The binder covered a long, mostly hydrophobic surface on the helices of translation initiation factor 2 from Bacillales. Leucine, isoleucine, valine and methionine side chains ran along this surface, with charged and polar residues at its margins.

The target sequence, possibly a single domain of the protein: MTSKEKKTGQSAESTDIQIDRLAYLGTVITVLGYALSAIAEGLELKALEQQKEENFSSSELTKLHEQMDELTKEVRQLRRMLR

The starting design, a 94-residue minibinder: SSISIIIIIIITLILPIIMLLGLSRFLNELIGDDDDDDDDDDEEDEEAAKSLAEEAAKLDDDEEAAKKLLKKASKLLEKIIKKTRRKIRKIINQ

Structure prediction before any mutation:
Amino acid sequence: MTSKEKKTGQSAESTDIQIDRLAYLGTVITVLGYALSAIAEGLELKALEQQKEENFSSSELTKLHEQMDELTKEVRQLRRMLR
Amino acid sequence: SSISIIIIIIITLILPIIMLLGLSRFLNELIGDDDDDDDDDDEEDEEAAKSLAEEAAKLDDDEEAAKKLLKKASKLLEKIIKKTRRKIRKIINQ
Repeated sequence: MTSKEKKTGQSAESTDIQIDRLAYLGTVITVLGYALSAIAEGLELKALEQQKEENFSSSELTKLHEQMDELTKEVRQLRRMLR
Repeated sequence: SSISIIIIIIITLILPIIMLLGLSRFLNELIGDDDDDDDDDDEEDEEAAKSLAEEAAKLDDDEEAAKKLLKKASKLLEKIIKKTRRKIRKIINQ
């Protein structure tokens, strides 16, 4: 016998749901920014070990991480305002 | 091999692209203006993200194609980041 149960909490306020979603998205954006930084460092380390020159450089990933970090700050500011 | 690393990076970029597209479309609801230009641009970016994912899934042993796709993904992510920041600043400054 299989049963399907919905265990989701029900929020009555759509504004509260939107704020909660913004908070979770902000956290996800932060984690993805750190992942980009980690990949950029790993790529740089691998290039040094292989002594390769590549057209694509880790600097582009580092710049994306910086932009993601700024975005995270702005999401936090927005969340404060909507509170 | 180096192509495997490039493919992994492309897939890793696709995730933030998708997440930020969702955030950007969500922010349209907070702005409250139905600007046809924003809706068209968001749809265009969604199609570009789908194209990136499809191209990544079809990559063969062509390292140059993989590098070009990585650059394309990086540029799309940068565009979506800037658009999302613009929308946030619009909401904050209202």

The binder's first helix lay along the target from Q18 to K46, while its third helix followed the target from F56 to M81. All structures and effects on binding described here were computed, so they are presumably reasonable guesses and not measurements. Each variant was made from and compared with the template, the best design up to that point.

## Variant 1

With S74V/I88Y, predicted binding was essentially unchanged, although the binder adopted a different pose. Binder I88 had rested against target E74, V75 and L78, whereas the tyrosine met L64, H65 and M68 and hydrogen-bonded to H65. Binder position 74 moved from the fringe of target E60 and L64 to L78, R79 and L82. The new arrangement offered no clear advantage, and the starting design remained the template.

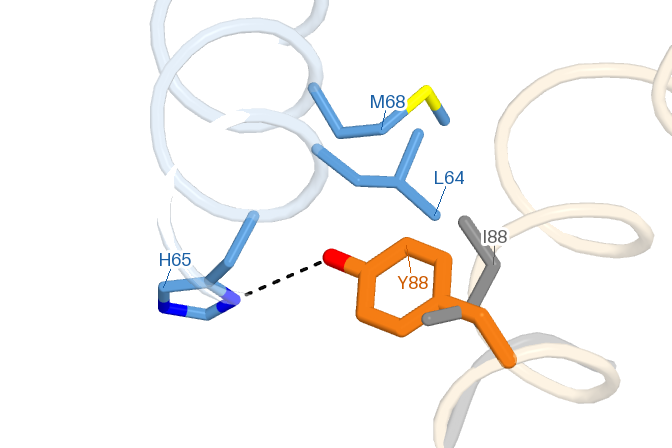
I88Y near target L64, H65 and M68, with the old binder laid onto the new pose (old side chain gray, new orange, target residues blue). Here and below, any dashes link polar atoms that lie close in one sampled model; the description keeps to bonds found in a majority of the models.

## Variant 2

P16L/E78D/R89K scored level with the template. Binder L16 kept proline's contact with target L32 and added M68, while the conservative D78 and K89 preserved a hydrogen bond to target Q67 and a salt bridge to E74, respectively. Gains and losses along the first helix may have cancelled out, and the replacements were not kept.

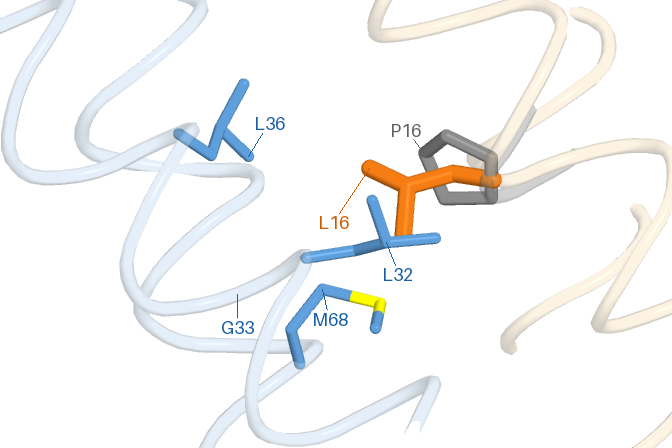
P16L beside target L32, G33, L36 and M68.

## Variant 3

F26S/I81N came out behind in the prediction, with no reliable placement of the binder. Binder F26 had touched target Q18, and I81 had lain against Q67 and M68. Small polar side chains probably covered these sites poorly, though the two effects could not be separated.

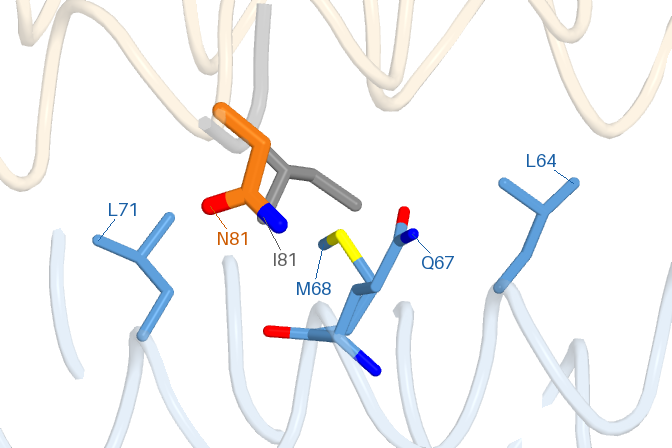
I81N with target L64, Q67, M68 and L71.

## Variant 4

Under L15F/K71M/I88M, predicted binding was greatly reduced. In the template, binder L15 met target L32, K71 paired with target E60, and I88 sat against E74, V75 and L78. The variant's pose was too uncertain to show whether the lost charge or the altered hydrophobic shapes mattered more.

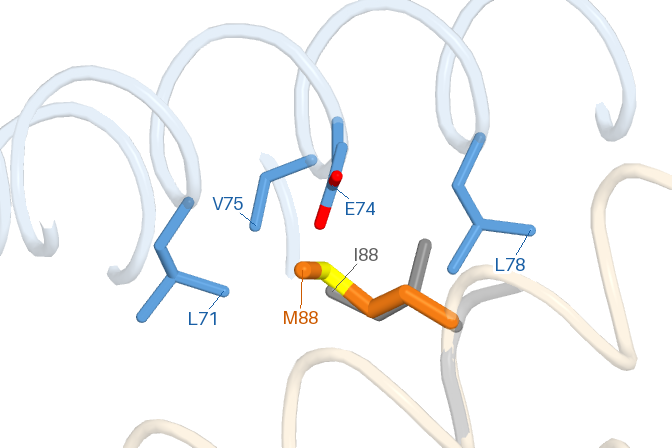
I88M with target L71, E74, V75 and L78, the variant laid onto the template's pose.

## Variant 5

L23F/L27Y/R85F scored far below the template and gave no dependable complex. Binder L23 had contacted target L25, and L27 had only grazed L78. Binder R85 had both leaned on target L71 and paired with E74. Phenylalanine cannot form that salt bridge, and three new aromatic rings may also have crowded the interface.

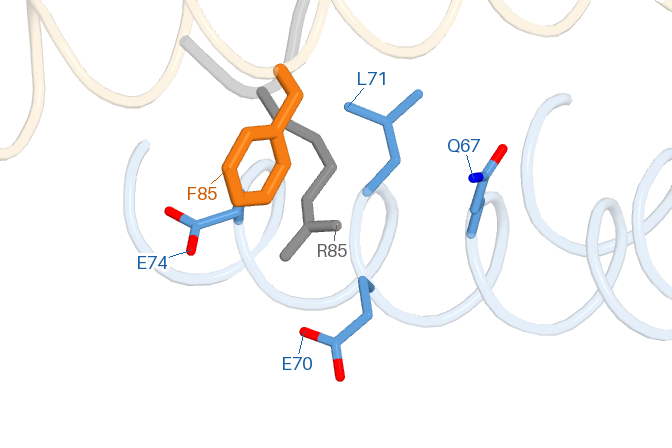
R85F near target Q67, E70, L71 and E74.

## Variant 6

T12V/L20Y/E29T reduced predicted binding. Binder L20 had spanned target I29 and L71, but tyrosine met M68 and L71. Binder position 12 shifted from target I39 to L36, and T29 made no lasting contact. The start of the first helix also lost contacts with target L43, K46 and L61, perhaps because the bulkier ring changed how the helix sat.

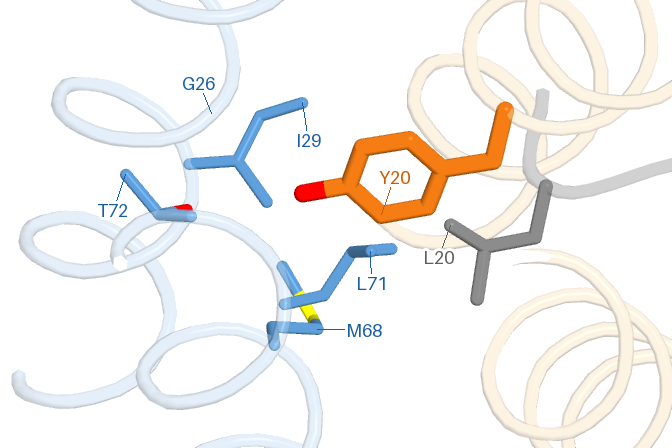
L20Y among target G26, I29, M68, L71 and T72.

## Variant 7

M19A/L30M came out far ahead in the prediction and became the template. Binder M19 had pressed against target V28, whereas alanine only brushed V28 and L32. Binder M30 settled against target L82, which leucine had scarcely reached. Less bulk in the middle of the helix, or longer reach at its end, may have improved the fit, but neither replacement was tested alone.

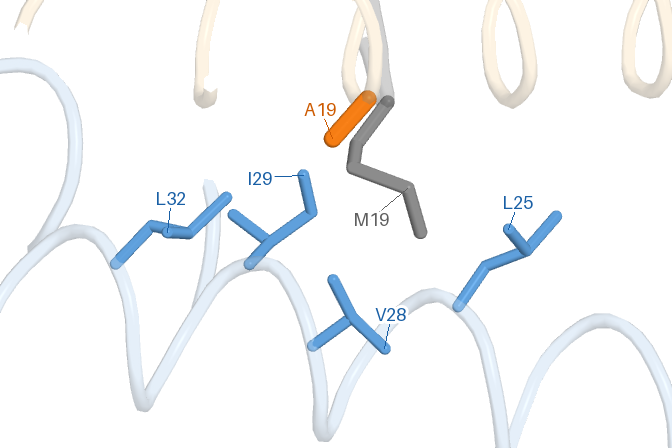
M19A facing target L25, V28, I29 and L32.

## Variant 8

I9M/K71R/I91L scored below the new template. All three positions kept their target partners: L43 and L61 for M9, which also reached S57, F56 for R71, and L78 for L91. Elsewhere, binder I88 lost touch with target V75, but such small differences did not clearly explain the decline.

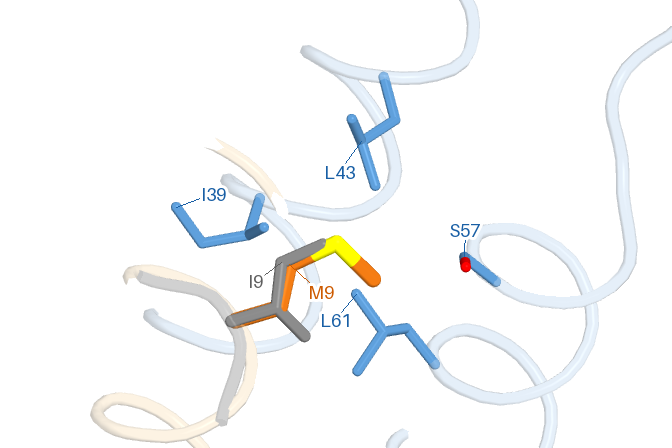
I9M with target I39, L43, S57 and L61.

## Variant 9

With I9L/F26Y/S74R, predicted binding was sharply reduced. Binder L9 held target L43 but lost L61. In this template, binder F26 covered target Q18, R21, L22 and L25, of which tyrosine retained only L22. Binder R74 added target F56 to its contact with E60, apparently too little to offset thinner packing at both ends of the first helix.

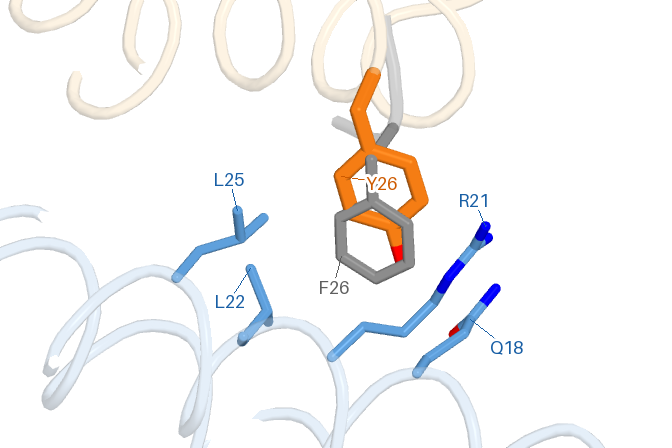
F26Y beside target Q18, R21, L22 and L25.

## Variant 10

T12R/I81Q fell far behind in the prediction, and the pose shifted. Binder position 12 left target I39 for A38, and the first helix lost contacts with target K46 and L61. Binder Q81 still met target Q67 and M68, adding a hydrogen bond to Q67. A long charged side chain and a polar amide were probably ill suited to this largely nonpolar surface.

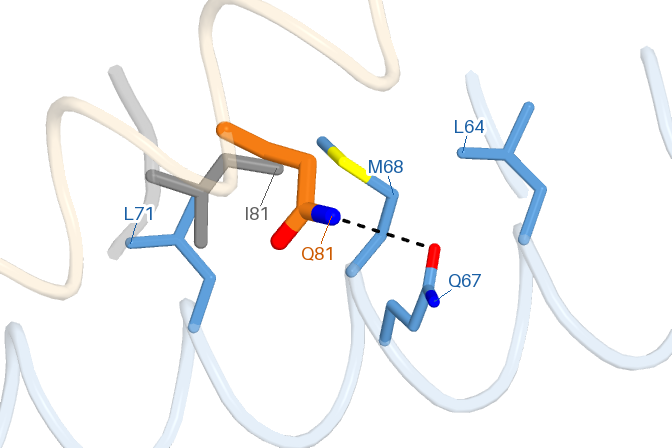
I81Q near target L64, Q67, M68 and L71.

## Variant 11

S2N/P16S/F26I improved predicted binding, and all three replacements were carried forward. Binder N2 hydrogen-bonded to target K46, where serine had lacked a stable partner. Binder position 16 exchanged target L32 for M68, and I26 kept R21 and L22 from the ring's broader footprint. Elsewhere, binder I9 gained target I39, T12 gained L36, and E29 formed a hydrogen bond to Q18. Although other contacts were lost, the first helix may have seated better overall.

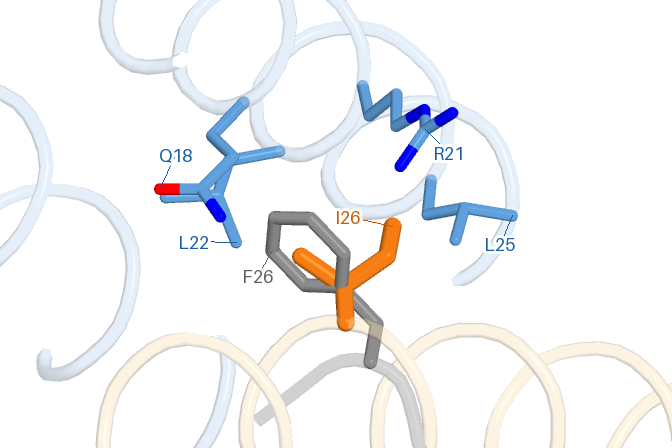
F26I with target Q18, R21, L22 and L25.

## Variant 12

N2S/M30L/K58A left predicted binding about the same, and the template stood. The hydrogen bond to target K46 disappeared, and binder L30 kept target Q18 but lost L22 and L82. Binder position 58 lay outside the interface. Since two earlier replacements were reversed at no clear cost, neither N2 nor M30 seemed essential in this background.

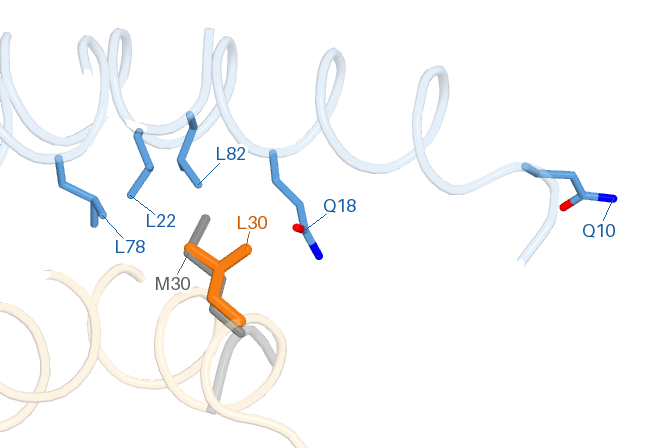
M30L among target Q10, Q18, L22, L78 and L82.

## Variant 13

S16A/R89K roughly tied with the template and was not adopted. Binder A16 contacted target L32 in place of M68, and K89 maintained the salt bridge to target E74. As in variant 2, lysine appeared an adequate substitute for arginine, suggesting that charge mattered more than shape at this position.

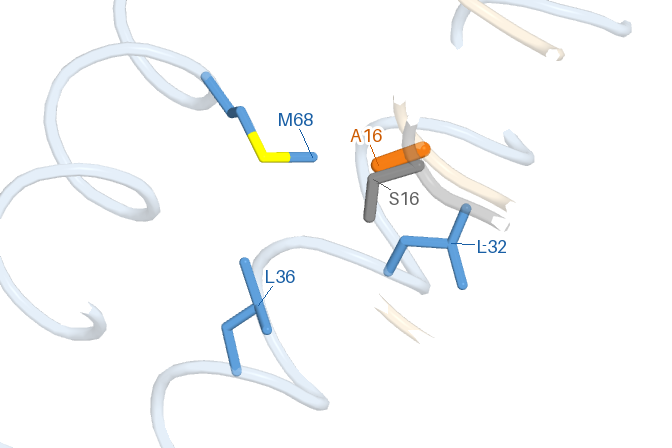
S16A beside target L32, L36 and M68.

## Variant 14

For L15R/I88L, predicted binding was much reduced, and no trustworthy pose emerged. Binder L15 had rested on target L32, and I88 on L71, E74 and L78. Placing a charge against a leucine is generally costly, and altered branching can spoil a close fit. As in variant 4, both positions changed together, so neither could be blamed alone.

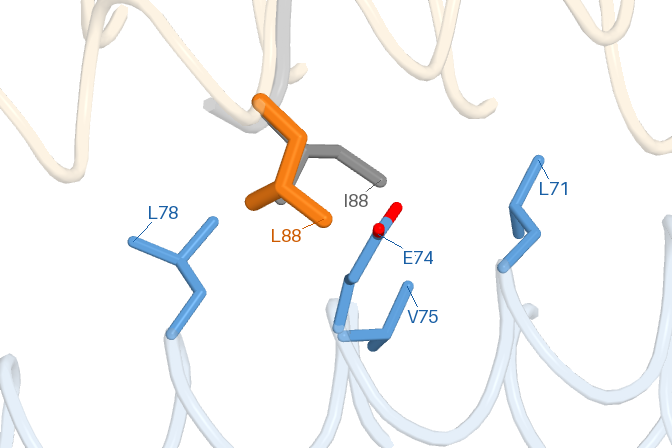
I88L with target L71, E74, V75 and L78, the variant laid onto the template's pose.

## Variant 15

I3L/M30L/S51E made no appreciable difference in the prediction, so the template was retained. Binder positions 3 and 51 had no persistent target contact before or after. Binder L30 only skimmed target L22, L78 and L82, and S16 lost target M68, again suggesting that methionine's closer packing was dispensable.

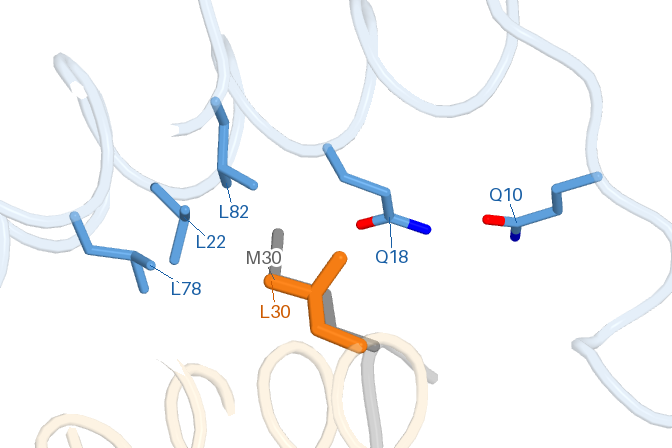
M30L with target Q10, Q18, L22, L78 and L82.

## Variant 16

R85H/R89N scored far below the template. Both binder arginines had formed salt bridges with target E74. H85 hydrogen-bonded to that glutamate but lost target L71, and N89 hardly reached E74. Packing by binder I88 and I92 also thinned. Removing both positive charges probably loosened this end of the third helix.

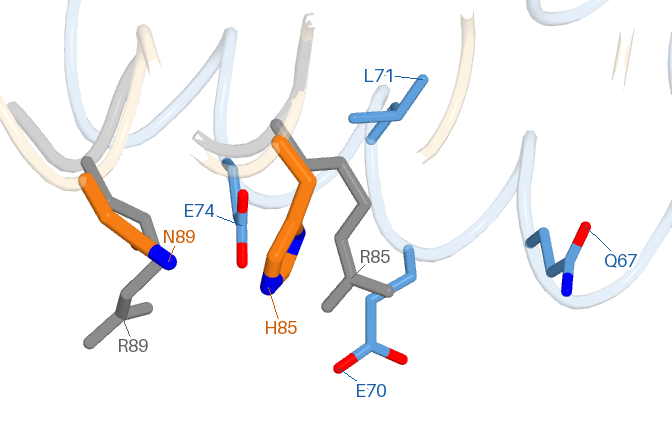
R85H/R89N near target Q67, E70, L71 and E74.

## The final design

Variant 11 was the best design overall. It carried S2N/P16S/M19A/F26I/L30M, scored far above the starting design and had a confidently predicted interface.

Its sequence: SNISIIIIIIITLILSIIALLGLSRILNEMIGDDDDDDDDDDEEDEEAAKSLAEEAAKLDDDEEAAKKLLKKASKLLEKIIKKTRRKIRKIINQ

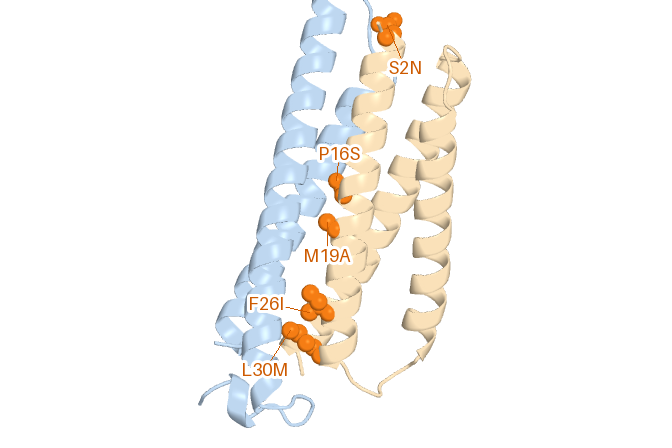
The final complex, with the target pale blue, the binder pale orange and side chains that differ from the start as orange spheres.

The predictions favored a binder with a long, mainly aliphatic face. On its first helix, I9, T12, L13, L15, L20 and L23 covered the target's nonpolar residues from I29 to L43. On its third, L77, I81, T84, I88, I91 and I92 covered the target from L64 to L78. Positive charge opposite target E74 was also favored, supplied by binder R85 and either arginine or lysine at 89.

Both predicted gains included a smaller side chain on the binder's first helix, alanine at 19 and then isoleucine at 26, although neither was isolated. Binder positions 2, 16 and 30 tolerated alternatives. The predictions disfavored variants with polar residues at binder position 81, arginine at 12 or 15, new aromatic rings at 15, 20, 23 or 27, or no positive charge at 85. Variants that replaced I9 or I88 also fell behind, except for the one containing I88Y, which changed pose. Because these replacements came in groups, the broader preference was the firmer lesson: compact nonpolar side chains along the center of the interface, with complementary charges at its edge.